The starting design was a nanobody directed against a C40 family peptidase from Streptosporangiaceae. Everything said here about structure and binding was computed, and none of it was measured.

Target sequence: MTASAGAVAMQATAADAATVTTAQSSSKLSKVAKQRIKAHTAVSVAKKQVGDPYRWGASGPGAFDCSGLVMYAWRKAGVKLPRIAASQFRSVKKKISWKNLKPGDLMFFSGLGHVGMYVGHGNMIHSPHSGARVRIDKLSGYRKAAFVGAVRPGA

Starting nanobody sequence: QVQLQESGGGLVQAGGSLRLSCAASGRTFSSDDFGWFRQAPGKEREFVAAVEGSDGPTYYADSVKGRFTISRDNAKNTVFLQMNSLKPEDTAVYYCAGKSWISVAKQPLPEIYWGKGTQVTVSS

Predicted complex (target, then binder):
């Protein structure tokens, strides 16, 4: 019984660890898949805004500043973001490097003064400045040099 | 370094008026954009009004249209917010914000700088 009692204690410990690990793995996989769906929605919503004018203080519909565009798009995906670009960076915990960007990730530039959304294939959608309209720009060496960081909302 | 200093806040009865001032010190920034934001306790900072450039267009949040007017005096580097028909919902800390535009490789990049805020309290 001494060996069986030790085996039972070890089995119970192993079973508890296996159960916790399995539940965490399943929850994590579901969470990642759900985040990808939300990101796809946010990208789709943002792309529909191409051609809308820039306006400081605007958050849609019909006109956007940089942080207003990404806030609008992610809200339609069920994720609330703060109004101000710097707050968006600070509040979203999942930080992303340039090399690990995925569609839907928010990219920050120029001391957190500008934000855009990565849309894949080295492209970013944003509302860039007064006199411009929401557009998709190719990410160049200039933008990489100005890059401050990225975040993954809903992750 | 540009510093923004707000003034003119205070306590006012509903229906009353206040005029906020925002003095910019440091470099002359006639090409900068200026705006007002506000933050009520427990809420996110929200946009109120903006003026683009030295005499460009003005914009307002829907909640303040027809009641608030932004203006600037470029000679004094001062931005104003005239607030009329004040409501208790207008109670907040009001922040002046400036936006500089820096051209790098022919691309404008914004930098945003903030004042410290002035309290506006509208009593019913």
């Amino acid at each position: 019984m001494t060996a069986s009692a030790g085996a039972v204690a070890m089995q119970a410990t192993a079973a508890d660890a296996a159960t916790v690990t399995t539940a965490q793995s399943s929850s994590k996989l579901s969470k990642v898949a759900k985040q990808r769906i939300k990101a796809h929605t946010a990208v789709s919503v943002a792309k529909k805004q191409v051609g809308d004018p820039y306006r400081w203080g605007a958050s849609g519909p019909g006109a956007f500043d940089c942080s207003g565009l990404v806030m609008y798009a992610w809200r339609k995906a069920g994720v609330k973001l703060p109004r101000i670009a710097a707050s968006q960076f600070r509040s979203v915990k999942k930080k992303i490097s340039w090399k690990n960007l995925k569609p839907g990730d928010l990219m920050f530039f120029s001391g957190l003064g500008h934000v855009g959304m990565y849309v894949g294939h080295g492209n970013m959608i944003h509302s860039p400045h007064s006199g411009a309209r929401v557009r998709i720009d190719k990410l160049s060496g200039y933008r990489k040099a100005a890059f401050v960081g990225a975040v993954r909302p809903g992750a | 370094q540009v510093q923004l200093q707000e003034s003119g806040g205070g306590l006012v009865q509903a229906g009353g008026s206040l005029r906020l001032s925002c003095a910019a010190s440091g470099r002359t920034f006639s090409s900068d954009d200026f705006g007002w934001f506000r933050q009520a306790p427990g809420k996110e900072r929200e946009f109120v009004a903006a003026v683009e450039g030295s005499d460009g267009p003005t914009y307002y949040a829907d909640s303040v249209k027809g009641r608030f007017t932004i203006s600037r005096d470029n000679a004094k580097n001062t931005v104003f917010l005239q607030m009329n028909s004040l409501k208790p919902e207008d109670t907040a800390v009001y922040y002046c914000a400036g936006k500089s535009w820096i051209s790098v490789a022919k691309q404008p990049l914004p930098e945003i700088y903030w004042g410290k805020g002035t309290q506006v309290t509208v009593s019913s």

Residues are numbered sequentially along each chain, not by an antibody convention. The nanobody sat against the target using both its framework and its CDR loops. Its Asp33, Phe37, Phe47, Ala50, Ala97 and Lys99 gathered around the target's Trp56, while its CDR3 lay across the target's Ser110, His114, His129 and Tyr142. Hydrogen bonds ran from the binder's Lys99 and Glu52 to the target's Tyr54 and Ser130, respectively. Each trial swapped binder residues in the best design so far.

## Trial 1: Position 105

Under Ala105Pro, the interface was predicted to become weaker. The CDR3 alanine had rested against the target's Tyr142, whereas proline made no lasting contact. Its ring restricts the backbone and may have held the loop unfavourably. The starting design was retained.

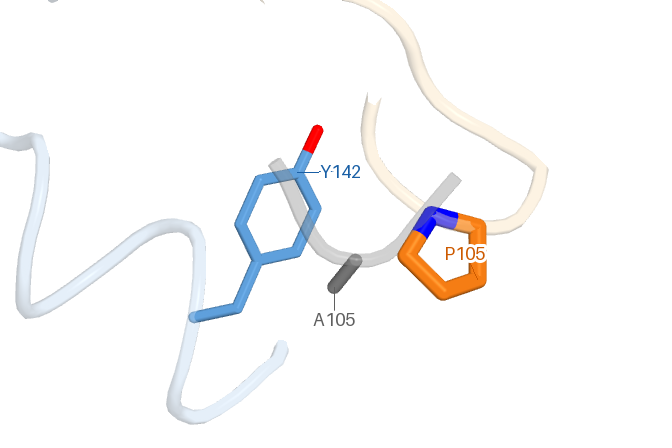
Ala105Pro near the target's Tyr142, with the old side chain gray, the new one orange and target residues blue. Dashes in these pictures mark polar contacts in a single prediction; the discussion ignores those that don't recur across predictions.

## Trial 2: Positions 101 and 107

The variant combining Trp101Val and Gln107Phe was a stronger predicted binder, and it became the best design so far. In CDR3, valine kept tryptophan's contact with the target's His129, and phenylalanine extended glutamine's contact with the target's Tyr142 to Gly141. An aromatic ring plausibly suited that surface, though neither swap was tested alone.

Elsewhere, the binder's Asp33 took over the hydrogen bond to the target's Ser130, against which Glu52 now simply packed. The binder's Ile112 reached the target's Gly113, and Val104 left the target's Tyr142.

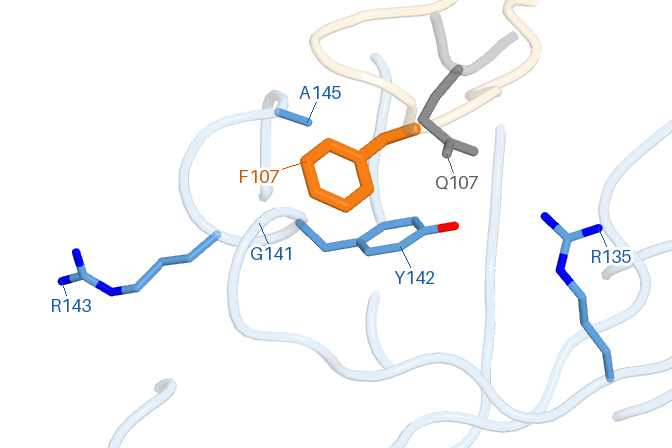
Gln107Phe among the target's Gly141, Tyr142 and Arg143.

## Trial 3: Positions 33 and 35

According to the prediction, Asp33Ser with Gly35Asn would make binding much weaker, so neither was kept. In CDR1, Asp33 had lain against the target's Trp56 and bonded to its Ser130, while Gly35 only grazed Trp56. The variant could not be placed reliably, leaving its contacts unknown. Serine may have been too short for the bond, or asparagine may have crowded the tryptophan.

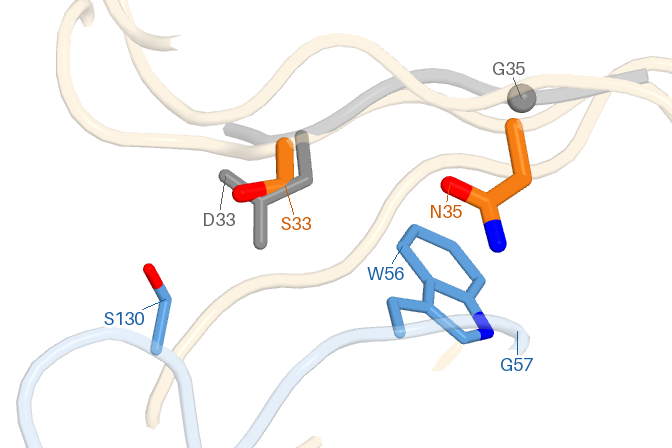
Asp33Ser and Gly35Asn beside the target's Trp56, Gly57 and Ser130.

## Trial 4: Position 108

After Pro108Glu, the binder was expected to bind more tightly, and the swap was carried forward. The CDR3 proline had only brushed the target's His129 and Arg135. Glutamate packed against the histidine, hydrogen-bonded to it and formed a salt bridge with the arginine. A flexible acidic side chain apparently reached polar partners that proline could not engage.

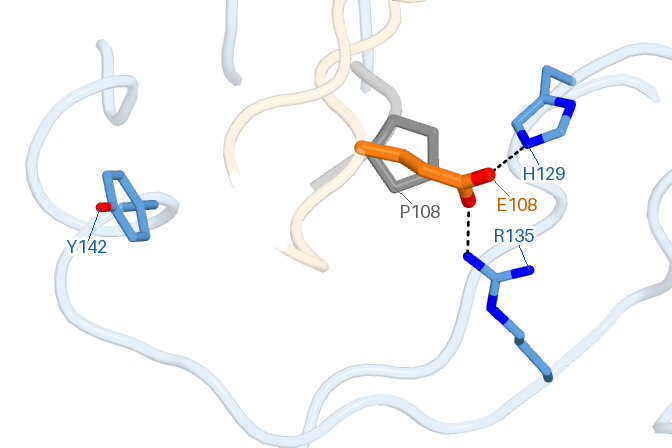
Pro108Glu with the target's His129, Arg135 and Tyr142.

## Trial 5: Position 50

Ala50Val was predicted to weaken binding and was set aside. Both residues touched the target's Trp56 from CDR2, but with valine present the binder's Phe47 lost its own contact with that ring. The branched side chain probably took up room needed for close packing.

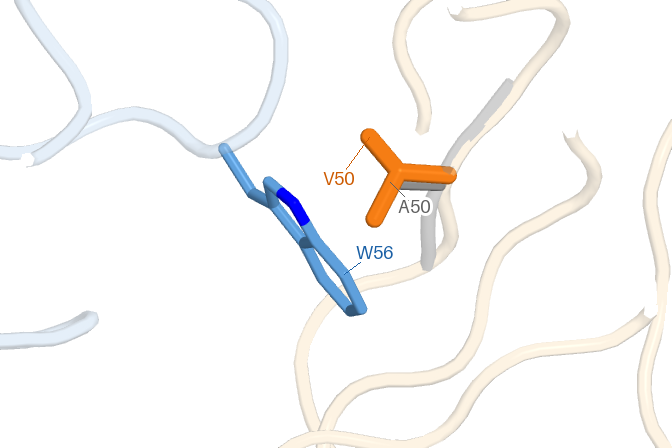
Ala50Val against the target's Trp56.

## Trial 6: Positions 99 and 105

Predicted binding was severely impaired in the variant carrying Lys99Phe and Ala105Tyr, which was dropped. No dependable pose emerged for this pair of CDR3 swaps. Lys99 had packed along the target's Trp56 and hydrogen-bonded to its Tyr54, a bond that phenylalanine's side chain cannot make. Ala105 by then had no stable target contact, making the lysine the likelier cause, though the tyrosine could not be excluded.

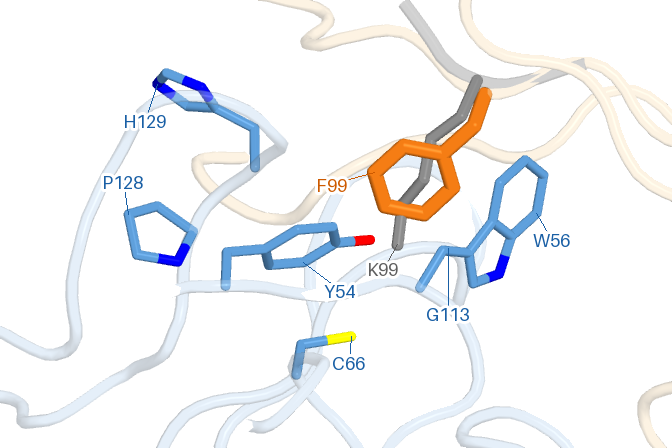
Lys99Phe, with the variant laid onto the earlier design's pose, near the target's Tyr54, Trp56 and His129.

## Trial 7: Positions 102, 104, 106 and 107

With Ile102Pro, Val104Pro, Lys106Ser and Phe107Asp, the modelled interface became stronger, and this variant became the best design so far. Pro102 packed against the target's His129, where isoleucine had made no steady contact. Pro104 gave up the contact with the target's Tyr142 that valine had regained, and position 106 stayed unengaged. Asp107 kept phenylalanine's contact with the target's Tyr142 but not with Arg143.

The binder's Leu109 gained the target's Phe109 and His114. Its Glu108 moved to the target's Tyr142, abandoning His129 and the salt bridge with Arg135, so those interactions were evidently dispensable in this version of the loop. The prolines may have stiffened CDR3 in a useful shape, but no single swap could be credited.

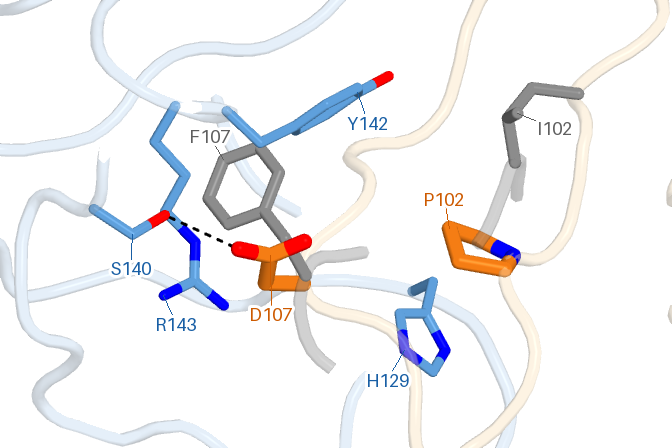
Phe107Asp and Ile102Pro near the target's His129, Tyr142 and Arg143.

## Trial 8: Positions 52 and 59

The Glu52Asp and Tyr59Leu variant was a weaker predicted binder and was not retained. In CDR2, Glu52 had by now formed a hydrogen bond to the backbone of the target's Trp56. The shorter aspartate lost this bond, although it still touched the target's Ser130. Leucine met the target's Gly57 and Ala58 instead of Arg55, against which tyrosine had lain. Either the shorter reach or the missing aromatic face could have been responsible.

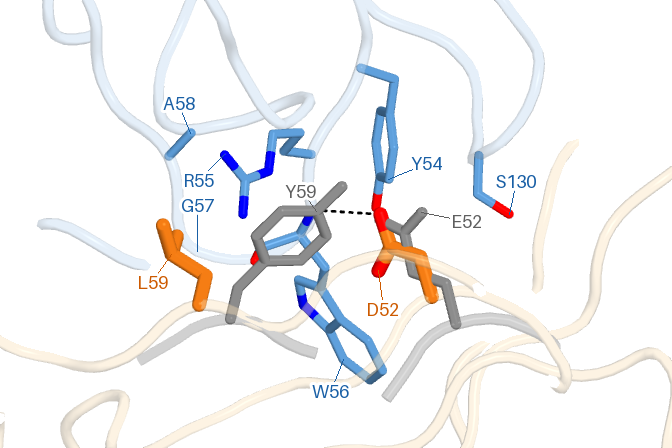
Glu52Asp and Tyr59Leu around the target's Arg55, Trp56, Ala58 and Ser130.

## Trial 9: Positions 59, 98, 99 and 110

Together, Tyr59Gln, Gly98Ala, Lys99Thr and Pro110Asn would make binding far weaker on this prediction, and all were discarded. Gln59 only skimmed the target's Arg55, where tyrosine had packed, and Trp56. In CDR3, Ala98 remained as marginal to the target's Trp56 as glycine had been, while Thr99 touched that ring but lost the bond to the target's Tyr54.

Asn110 replaced proline's packing on the target's His114 with a hydrogen bond, and the binder's Glu52 gained a salt bridge to the target's Arg55. These polar gains apparently did not offset the losses.

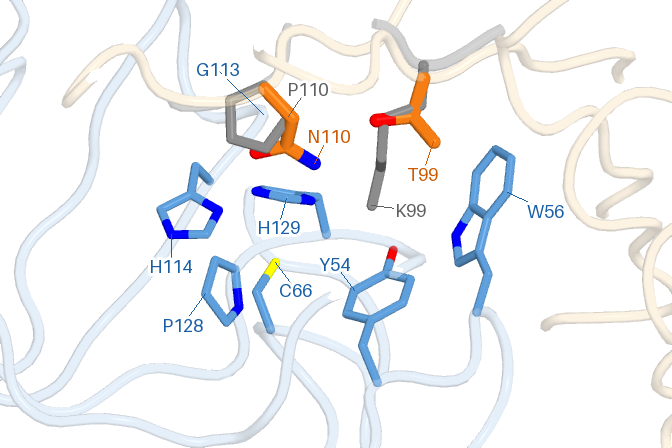
Pro110Asn and Lys99Thr with the target's Tyr54, Trp56 and His114.

## Trial 10: Positions 55, 100, 102 and 108

After Asp55Ser, Ser100Lys, Pro102Val and Glu108Pro, the binder was expected to bind more loosely, so none was adopted. Binder positions 55 in CDR2 and 100 in CDR3 made no persistent target contact before or after. Val102 lost proline's contact with the target's His129, while Pro108 touched that histidine instead of Tyr142. The binder's Asp107 gained packing, a salt bridge and a backbone hydrogen bond with the target's Arg143. The contacts alone did not explain the decline, though moving a proline may have altered the loop's shape.

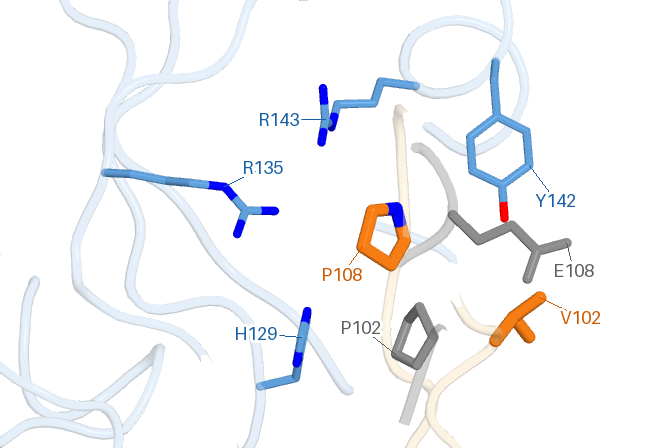
Glu108Pro and Pro102Val near the target's His129, Arg135, Tyr142 and Arg143.

## Trial 11: Position 110

Pro110His was predicted to weaken binding greatly and was not kept. The CDR3 proline had simply rested on the target's His114. Histidine packed against the target's Cys66 and His114, and hydrogen-bonded to His114 and the backbones of Gly113 and Pro128. The binder's Asp107 also formed a salt bridge with the target's Arg143.

These added contacts did not account for the result. As with asparagine in trial 9, burying a polar group or losing proline's rigidity may have been costly.

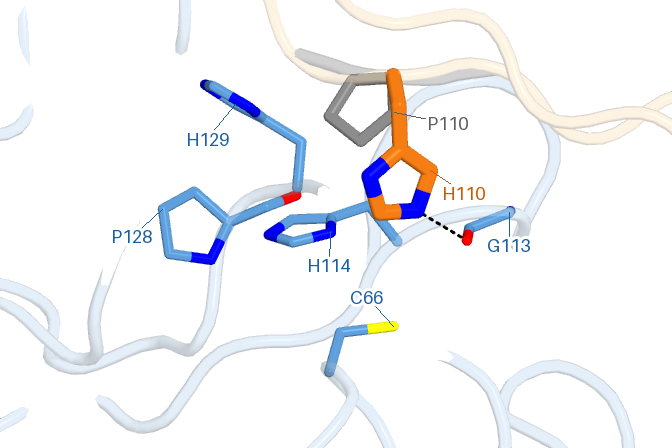
Pro110His among the target's Cys66, Gly113, His114 and Pro128.

## Trial 12: Position 97

Computed binding was badly impaired by Ala97Lys, which was rejected. At the base of CDR3, lysine touched the target's Trp56 as alanine had, but the surroundings shifted. The binder's Ile112 lost its contact with that tryptophan, Glu52 packed against it and Asp33 hydrogen-bonded to it. The binder's Glu44 also bonded to the backbone of the target's Arg83. A long, charged side chain probably fitted poorly in a space suited to a methyl group.

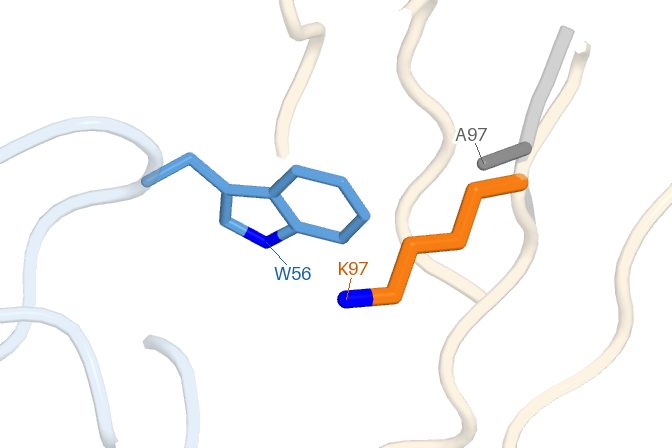
Ala97Lys beside the target's Trp56.

## Trial 13: Position 52

Under Glu52Gln, the predicted interface was about as strong as before, and glutamate stayed in place. Glutamine preserved both the hydrogen bond to the target's Trp56 backbone and the packing on its Ser130. Taken with trial 8, this suggested that length and hydrogen bonding mattered more here than charge.

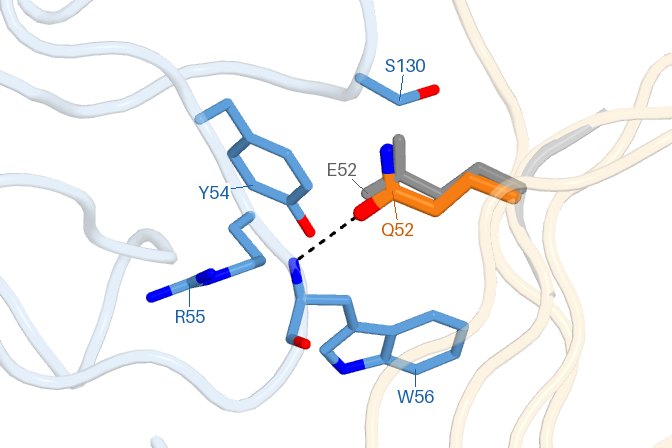
Glu52Gln near the target's Arg55, Trp56 and Ser130.

## Trial 14: Positions 59 and 112

The variant with Tyr59Gly and Ile112Gly was a much weaker predicted binder and was set aside. Tyr59 had covered the target's Arg55, and Ile112 in CDR3 had touched the target's Trp56 and Gly113. Neither glycine held a contact. The binder's Glu52 gained packing on the target's Tyr54 and Arg55 and a salt bridge to the latter, which seemingly could not replace the lost surface.

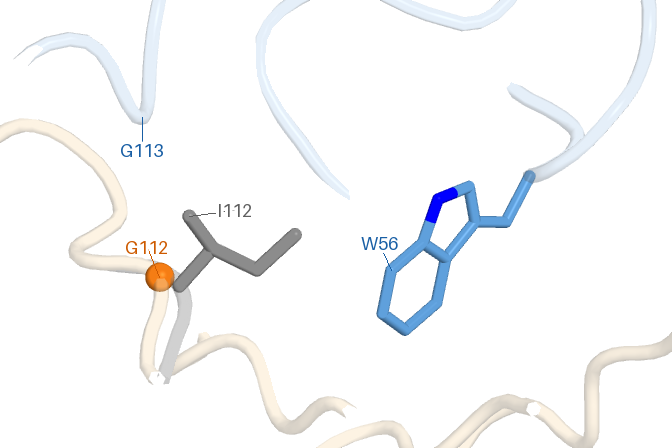
Ile112Gly beside the target's Trp56 and Gly113.

## Trial 15: Positions 109 and 112

The prediction indicated that Leu109Tyr with Ile112His would make binding far weaker, and neither was retained. In CDR3, tyrosine kept leucine's contacts with the target's Phe109, His114 and Arg143, added Met124 and His126, and hydrogen-bonded to Arg143. Histidine kept isoleucine's contact with the target's Trp56 but lost Gly113. The framework's Arg45 also left the target's Ile84. The more polar rings may have fitted less well than aliphatic side chains, though their effects could not be separated.

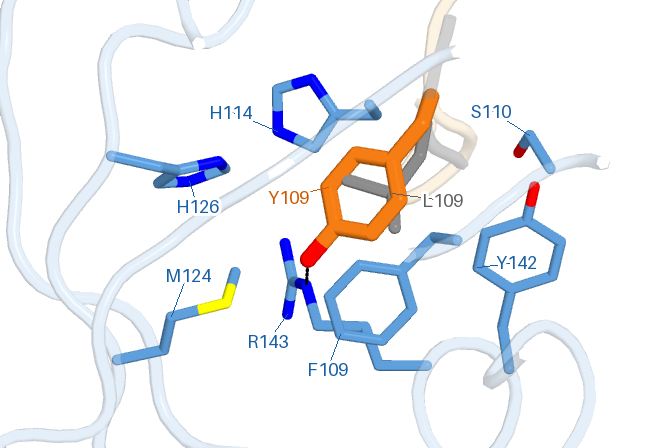
Leu109Tyr among the target's Phe109, His114, Met124, His126 and Arg143.

## The resulting design

The best design overall came from trial 7. It differed from the start by Trp101Val, Ile102Pro, Val104Pro, Lys106Ser, Gln107Asp and Pro108Glu, all in CDR3. It was predicted to bind far better than the starting design, and its interface was modelled with confidence.

Final sequence: QVQLQESGGGLVQAGGSLRLSCAASGRTFSSDDFGWFRQAPGKEREFVAAVEGSDGPTYYADSVKGRFTISRDNAKNTVFLQMNSLKPEDTAVYYCAGKSVPSPASDELPEIYWGKGTQVTVSS

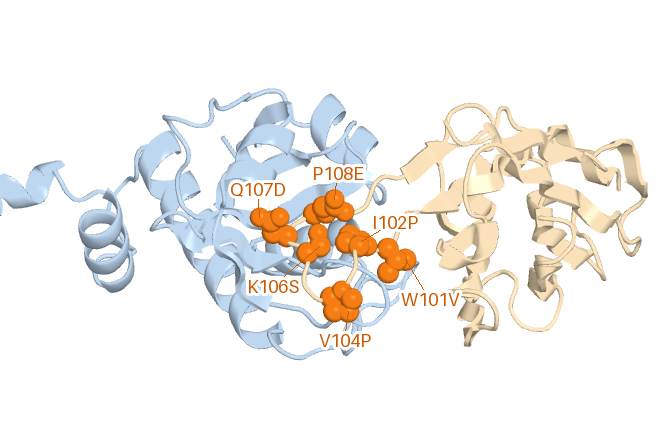
The final complex, with the target pale blue, the binder pale orange and side chains that differ from the start as orange spheres.

## What the predictions favoured

The predictions favoured a close enclosure of the target's Trp56, with the binder's Phe37, Phe47 and Ile112 supplying hydrophobic surface and alanines at 50 and 97 leaving room. Around it, they favoured Lys99 bonding to the target's Tyr54, Asp33 bonding to its Ser130, Tyr59 lying on its Arg55, and glutamate or glutamine at 52 reaching the Trp56 backbone. Of these, Asp33, Tyr59, Lys99 and Ile112 were only replaced alongside other residues, so their individual importance remained an inference.

Along CDR3, the favoured arrangement placed Pro102 on the target's His129, the acidic Asp107 and Glu108 against its Tyr142, and the nonpolar Leu109 and Pro110 on its His114. The changes to avoid were added bulk beside the target's Trp56, shortening of the side chains that reached its neighbours, and polar replacements at binder positions 109, 110 and 112. Extra hydrogen bonds or salt bridges were not enough to improve predicted binding when they came with such changes.